# Substitutions in a nanobody designed against a Sphingomonas STAS/SEC14 protein

The target is a STAS/SEC14 domain-containing protein from Sphingomonas.

Target sequence: MRIEDPSFTVWIDDRHIIHIHAQGTWSAEIADRYWRAFGPFLEESRRHFGFAKVLVDRRGAPVMPPALIQAMREGILTHYRQNDWLALVVDSSPLKSQARQNYPLEHLEAFLSYDAALAWLTNA

Starting nanobody, numbered sequentially like the target rather than by an antibody scheme: EVKLVESGGGLVQPGGSLRLSCAASGSISSFEFMGWYRQTPGKQRDLVADIDDGGNPDYGDSVKGRFTISRDNTKNTVYLQMNSLKPEDTAVYYCYGFSFSNEEYWGQGTQVTVSS

Here is the predicted structure of the unmutated complex.
Amino acid sequence: MRIEDPSFTVWIDDRHIIHIHAQGTWSAEIADRYWRAFGPFLEESRRHFGFAKVLVDRRGAPVMPPALIQAMREGILTHYRQNDWLALVVDSSPLKSQARQNYPLEHLEAFLSYDAALAWLTNA
Amino acid sequence: EVKLVESGGGLVQPGGSLRLSCAASGSISSFEFMGWYRQTPGKQRDLVADIDDGGNPDYGDSVKGRFTISRDNTKNTVYLQMNSLKPEDTAVYYCYGFSFSNEEYWGQGTQVTVSS
């Protein structure tokens, strides 16, 4: 199961871990398309584990402006559950700080290494 | 205002080691992250490693397993131990701080050259 959009790619692997590559600067329309596309993947991962395991690769992405931060926080609160596991892969300390400060999930971590993020989710 | 000063750069053969130090002119307790970025000519600065205020290190894929970052808040110093150096590691290395108030602090940089 895989979706390719100009601004994001979402797919689920054989271990039912959701992988997301997000790129470019998002508008409200792009964010809306993302959350609509994402729902079926959450359901599939949750069917297997009882919760979702999600890896978001944001390397190369800019720091989000405040309005987009608010929209993404609202989307996370709407679509994620507190027992879901979210790993973000980033390439800057400000992006790590932004994730820690703005995404209210019990099991959220930010990583510089894709392999470390995947290992963390595997052990969840 | 806190100033960051790097030392320990230089010329080393492939497979060699260097240890970078970054001394802060004041307390680093307000820094959520401290770390090292590197830059080659014509490219953007890349995050090499950072370490949070709890001492939890994180590494970019290209250096994981070869580099070790550490933070000593009592000495207001951050270290980068660089082992198994490769020509691709040649760059200017910048000490970096990111505060809980979202402020960035940069050192002036130290050259690391890995060449036979």

The structures and all effects on binding described here are computational predictions, and none has been measured.

## Asn102Gly

Asn102Gly ranks level with the starting design, which remains the current lead. Asn102, in CDR3, only grazes the target's Ser97 and Gln101, and glycine makes no consistent contact. A hydrogen bond from the binder's Tyr37 to target Ser93 also disappears without evident cost.

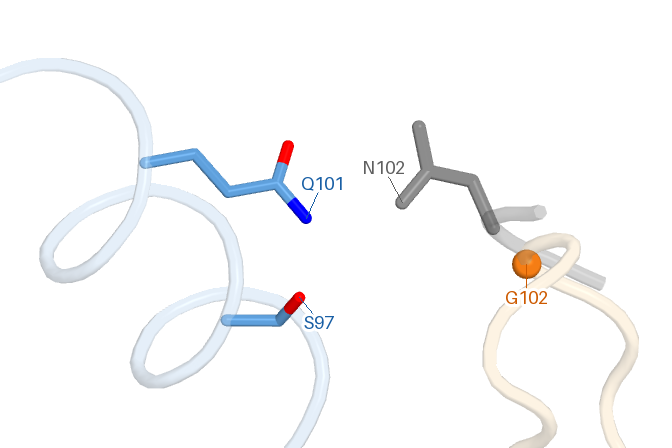
Asn102Gly near Ser97 and Gln101, with the old side chain in gray, the new residue in orange and the target's residues in blue. Throughout, dashed lines are the polar contacts of just the one model drawn; the discussion ignores those that don't recur across predictions.

## Asp52Ile

The Asp52Ile mutant ranks far lower than the current lead. Asp52, in CDR2, lies against the target's Arg100 and forms a salt bridge with it. With isoleucine there is no reliable docking to inspect, but a branched hydrocarbon is probably a poor neighbor for this charged patch.

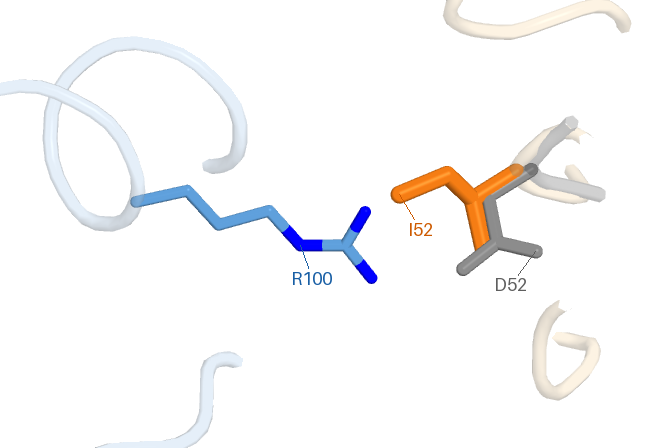
Asp52Ile beside target Arg100, with the mutant laid onto the earlier design's pose.

## Asp50Glu

Asp50Glu is superior by the score and becomes the current lead. This CDR2 aspartate hydrogen bonds to the target's Ser93 and forms a salt bridge with its Lys96. Glutamate, one methylene longer, keeps both interactions and also rests against target Leu112.

The surrounding contacts shift too. The binder's Glu32 now leans on target Arg100, and its Asp53 forms a salt bridge with that arginine, while Asp52 comes close to the like charge of target Glu109. In the framework, Tyr37 loses its hydrogen bonds to target Ser93, and Leu47 leaves target Asp91. The longer side chain may let the nanobody settle more favorably, though no single contact can be credited.

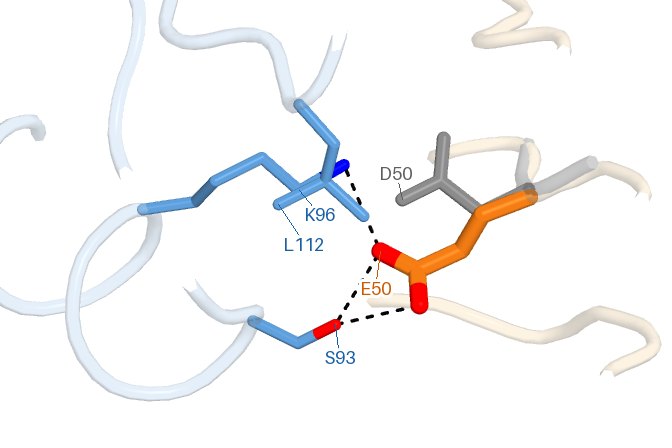
Asp50Glu among target Ser93, Lys96 and Leu112, with the old binder laid onto the new pose.

## Asp58His

With Asp58His, the design ranks much worse. Asp58, in CDR2, is well connected: it forms a salt bridge with the target's Lys96, lies against Phe111 and Leu112, and hydrogen bonds to the backbone of Leu112 and Ser113 and to the Ser113 side chain. The histidine mutant cannot be placed with confidence. A bulkier, mostly neutral ring is unlikely to reproduce that network.

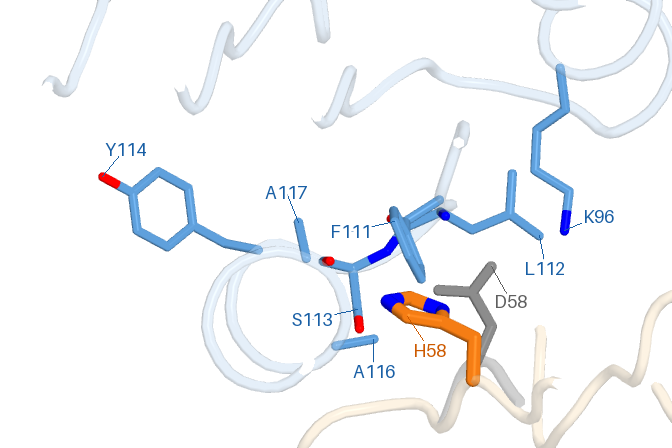
Asp58His overlaid on the earlier design's pose, near target Lys96, Phe111, Leu112 and Ser113.

## Glu50Leu

Glu50Leu is greatly inferior by the score. Leucine might cover the target's Leu112 as glutamate does, but it can neither hydrogen bond to Ser93 nor pair with Lys96. No dependable binding mode emerges, suggesting that the polar end of the glutamate is what matters.

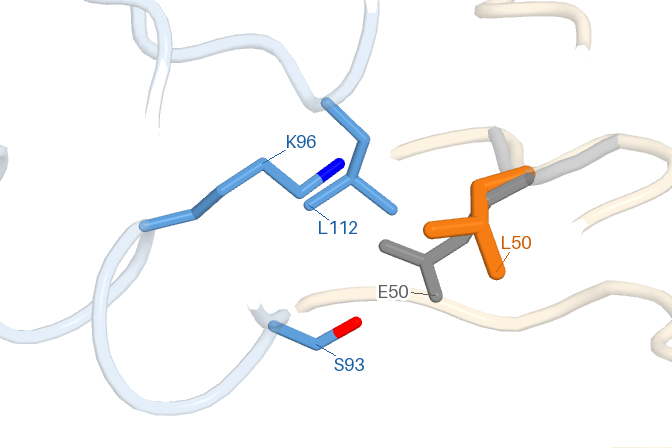
Glu50Leu laid onto the earlier design's pose, with target Ser93, Lys96 and Leu112.

## Asn56Ile

The Asn56Ile substitution ranks higher and takes over as the current lead. Asn56, in CDR2, makes only glancing contact with the target's Glu109 and Trp120. Isoleucine settles against Glu109 and Phe111 on a target strand, and the binder's Asp52 shows its salt bridge to target Arg100 again. The likely benefit is that a nonpolar side chain covers the phenylalanine ring and the aliphatic part of the glutamate, a surface that asparagine leaves largely unused.

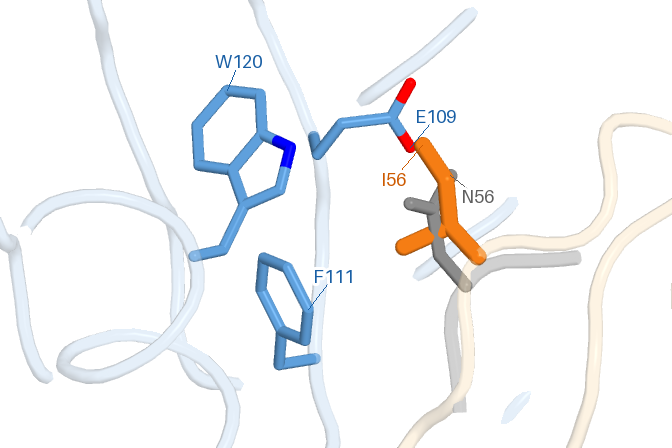
Asn56Ile facing target Glu109, Phe111 and Trp120.

## Glu50Asn

Glu50Asn ranks far below the current lead. Asparagine hydrogen bonds to the target's Lys96 and touches Leu112, but the salt bridge and the hydrogen bond to target Ser93 are gone. The binder's Ile56 also comes away from target Phe111. Since aspartate and glutamate both serve here, whereas leucine and asparagine fare badly, position 50 appears to need a negative charge.

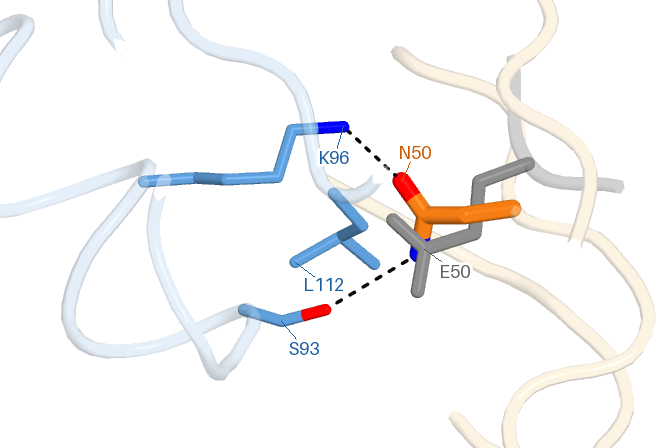
Glu50Asn with target Ser93, Lys96 and Leu112.

## Phe98Asn

The ranking is essentially unchanged by Phe98Asn, and the current lead stays. Phe98, in CDR3, covers Pro94 and Ser97 on a target helix, while asparagine merely brushes these residues and Ser93. Elsewhere, the binder's Asn102 moves against target Pro94 and hydrogen bonds to its backbone, Glu50 touches target Leu112, and Phe33 loses contact with target Ser93. The gains may offset the missing ring, or the ring may contribute little.

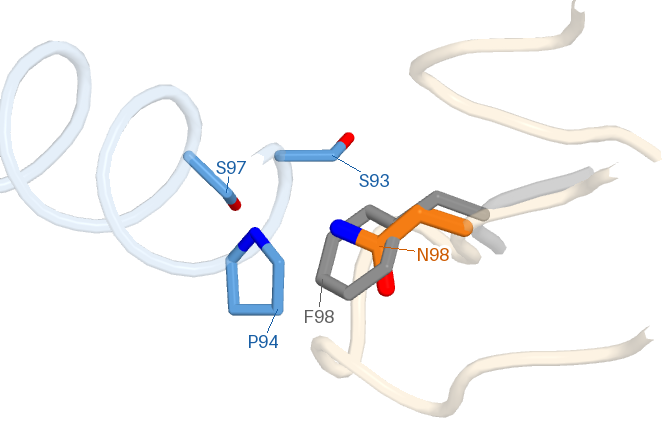
Phe98Asn beside target Ser93, Pro94 and Ser97.

## Ile56Val

Ile56Val ranks about the same as the current lead, so isoleucine is retained. Valine is one carbon smaller yet still sits against the target's Glu109 and Phe111. Either branched, nonpolar side chain seems sufficient for this surface.

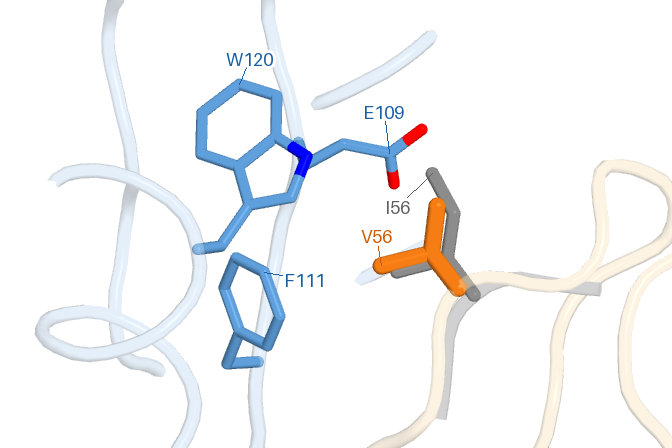
Ile56Val next to target Glu109, Phe111 and Trp120.

## Asp58Val

By the score, Asp58Val is far inferior. Valine has no charge to offer the target's Lys96 and no side-chain oxygen for the backbone of Leu112 and Ser113, and the complex has no trustworthy pose. Because valine is compact, excess bulk alone is unlikely to explain the sensitivity of this position.

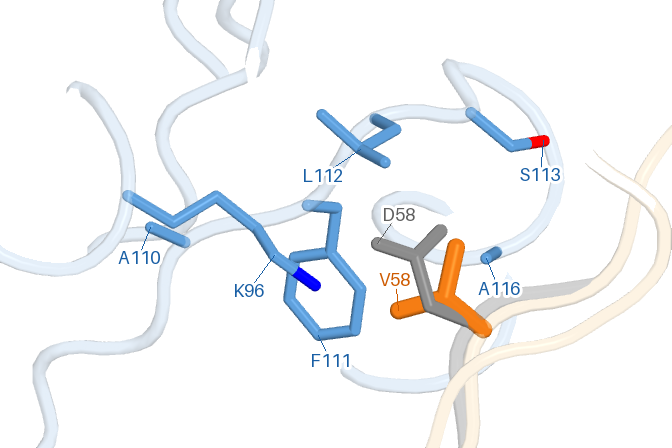
Asp58Val superimposed on the earlier design's pose, near target Lys96, Phe111, Leu112 and Ser113.

## Phe98Tyr

Phe98Tyr ranks neither better nor worse to any real extent, and is not carried forward. The tyrosine ring covers the target's Pro94 and Ser97 just as phenylalanine does, and its hydroxyl finds no partner on the target.

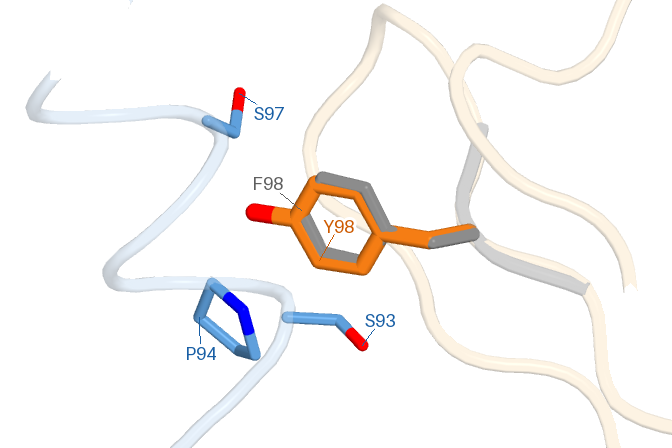
Phe98Tyr alongside target Ser93, Pro94 and Ser97.

## Asn102Leu

The Asn102Leu mutant ranks on a par with the current lead, which keeps its asparagine. Leucine likewise only skims the target's Ser97 and Gln101. With glycine, asparagine and leucine all comparable, this CDR3 position looks peripheral to the interface.

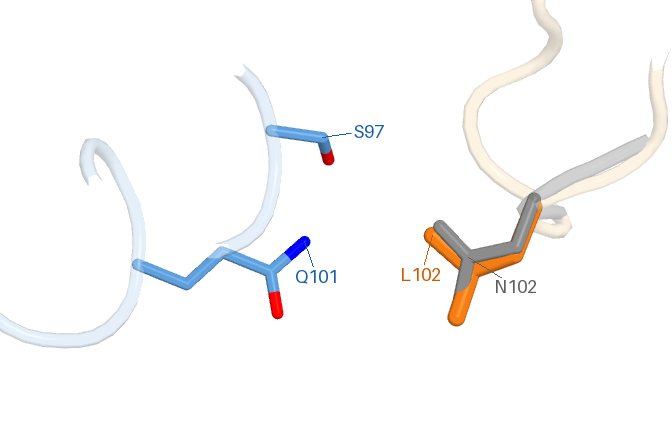
Asn102Leu near target Ser97 and Gln101.

## Phe33Trp

Phe33Trp ranks lower than the current lead. Phe33, in CDR1, lies along the target helix, touching Ser93, Lys96, Ser97 and Arg100. Tryptophan keeps the contacts with Lys96, Ser97 and Arg100 but loses Ser93. That loss alone is not a sufficient explanation, since it also occurs without penalty in Phe98Asn. The larger indole may simply fit this stretch of helix less well.

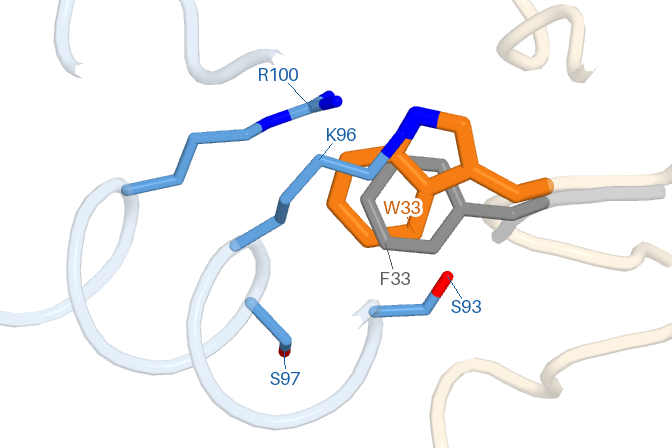
Phe33Trp against target Ser93, Lys96, Ser97 and Arg100.

## Asp58Met

Asp58Met ranks much lower, and its placement on the target is uncertain. Methionine is flexible and could in principle lie against the target's Phe111 and Leu112, but it cannot replace the salt bridge to Lys96 or the aspartate's hydrogen bonds to the loop backbone. As with histidine and valine, loss of the carboxylate is the probable cause.

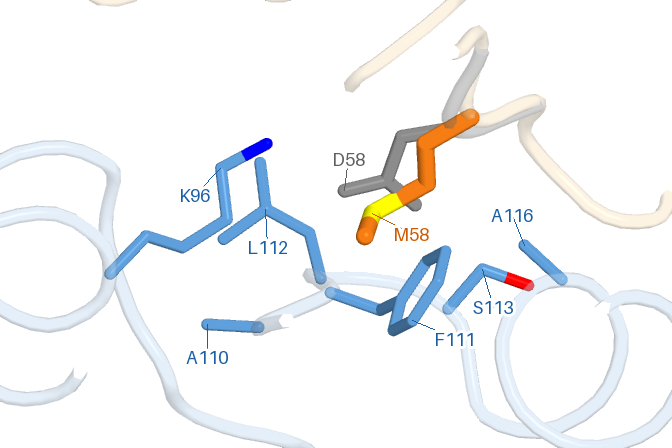
Asp58Met laid onto the earlier design's pose, with target Lys96, Phe111, Leu112 and Ser113.

## Asp52Asn

Asp52Asn ranks better and is adopted as the current lead. Asp52 has a mixed environment, forming a salt bridge with the target's Arg100 while sitting close to the negative charge of its Glu109. Asparagine gives up the salt bridge but, with nearly the same shape, turns the likely repulsion into a hydrogen bond to Glu109. Arg100 still has the binder's Glu32 and Asp53 as partners.

Isoleucine also removed this charge and ranked far lower, although that was in the starting design. The comparison suggests that position 52 needs a small polar group more than it needs a charge.

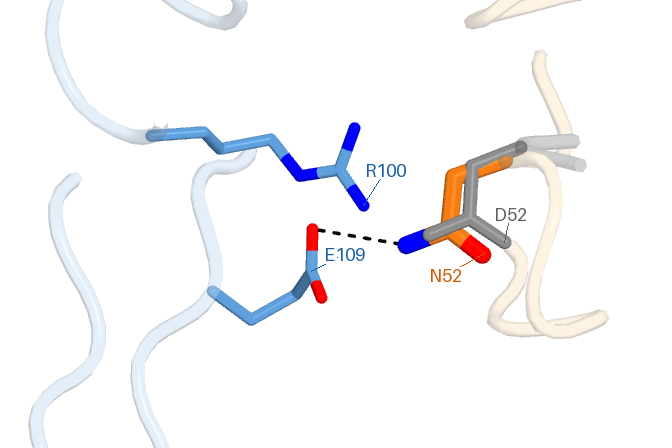
Asp52Asn between target Arg100 and Glu109.

## Phe98Tyr with Asn52 in place

In this background, Phe98Tyr again ranks about even with the current lead, and phenylalanine stays. Both rings rest on the target's Pro94 and Ser97, so the change in CDR2 seems not to alter what this CDR3 position tolerates.

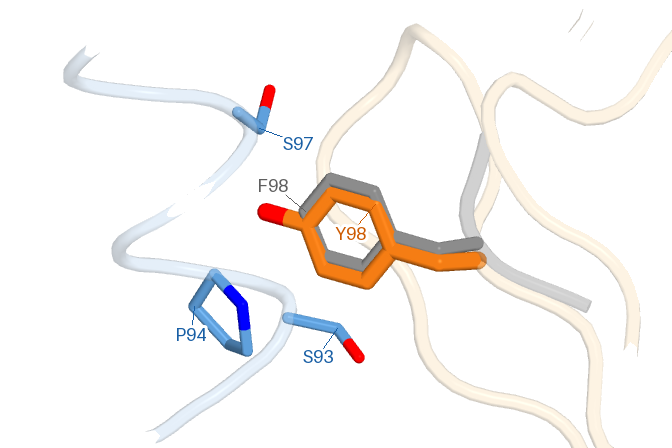
Phe98Tyr with target Ser93, Pro94 and Ser97.

## Tyr96Thr

The Tyr96Thr mutant is inferior by the score. Tyr96, at the base of CDR3, rests against the target's Ser93, whereas threonine makes no lasting contact with the target. The shorter side chain probably cannot span the gap, and the ring may also help support neighboring binder residues.

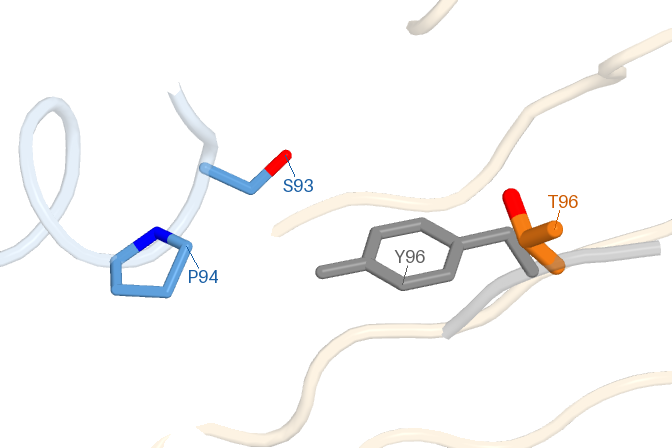
Tyr96Thr opposite target Ser93 and Pro94.

## Tyr59His

Tyr59His leaves the ranking much as it was and is not kept. This CDR2 residue hydrogen bonds to the target's Ser113 through its own backbone, and histidine preserves that bond. An interaction made by the main chain would be expected to depend little on the side chain.

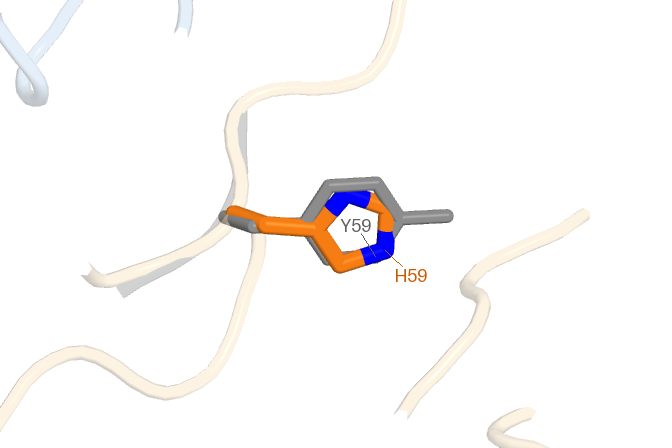
Tyr59His, with no target residue close enough to be drawn.

## Asp58Met with Asn52 in place

Here too, Asp58Met ranks far worse than the current lead. The aspartate still links the target's Lys96 to the backbone of Leu112 and Ser113, and with methionine no convincing complex is predicted. The gain at position 52 evidently does not make that link dispensable.

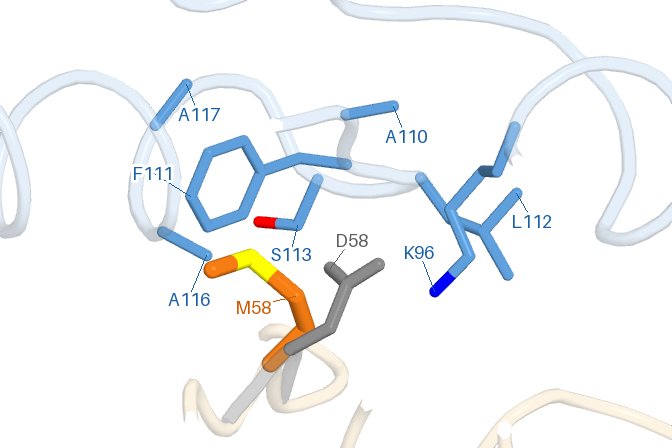
Asp58Met overlaid on the earlier design's pose, beside target Lys96, Phe111, Leu112 and Ser113.

## The resulting design: Asp50Glu/Asp52Asn/Asn56Ile

The best design of the run carries Asp50Glu/Asp52Asn/Asn56Ile, all in CDR2. It ranks far higher than the starting nanobody, and its interface is predicted with confidence.

Final sequence: EVKLVESGGGLVQPGGSLRLSCAASGSISSFEFMGWYRQTPGKQRDLVAEINDGGIPDYGDSVKGRFTISRDNTKNTVYLQMNSLKPEDTAVYYCYGFSFSNEEYWGQGTQVTVSS

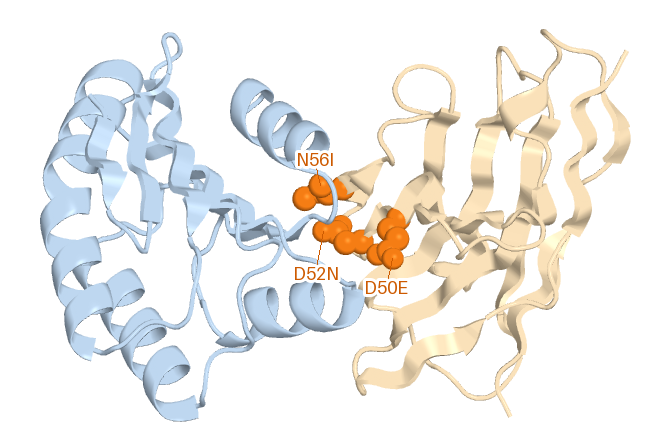
The whole final complex, with the target in pale blue, the binder in pale orange and the side chains that differ from the start as orange spheres.

## What this target wants from a binder

Above all, the predictions favor a pair of carboxylates around the target's Lys96. At binder position 50, glutamate is preferred to aspartate and also hydrogen bonds to target Ser93. At position 58, aspartate pairs with the lysine while holding the backbone of the target's Leu112 and Ser113. Every uncharged replacement tried at either position ranks far lower.

Next to this pair, the predictions favor a neutral amide at binder position 52, hydrogen bonded to target Glu109, with the binder's Glu32 and Asp53 supplying the salt bridges to target Arg100. Position 56 does well with isoleucine or valine over the target's Glu109 and Phe111, and in the final model Ile56 also reaches target Trp120. Along the target helix, phenylalanine is favored over tryptophan at binder position 33, and tyrosine over threonine at 96.

Binder positions 59, 98 and 102 accept the substitutions tried without benefit or clear penalty. The changes to avoid, for predicted binding, are removing either carboxylate at Lys96, placing a hydrophobic residue such as isoleucine at 52, enlarging the ring at 33 and losing the ring at 96.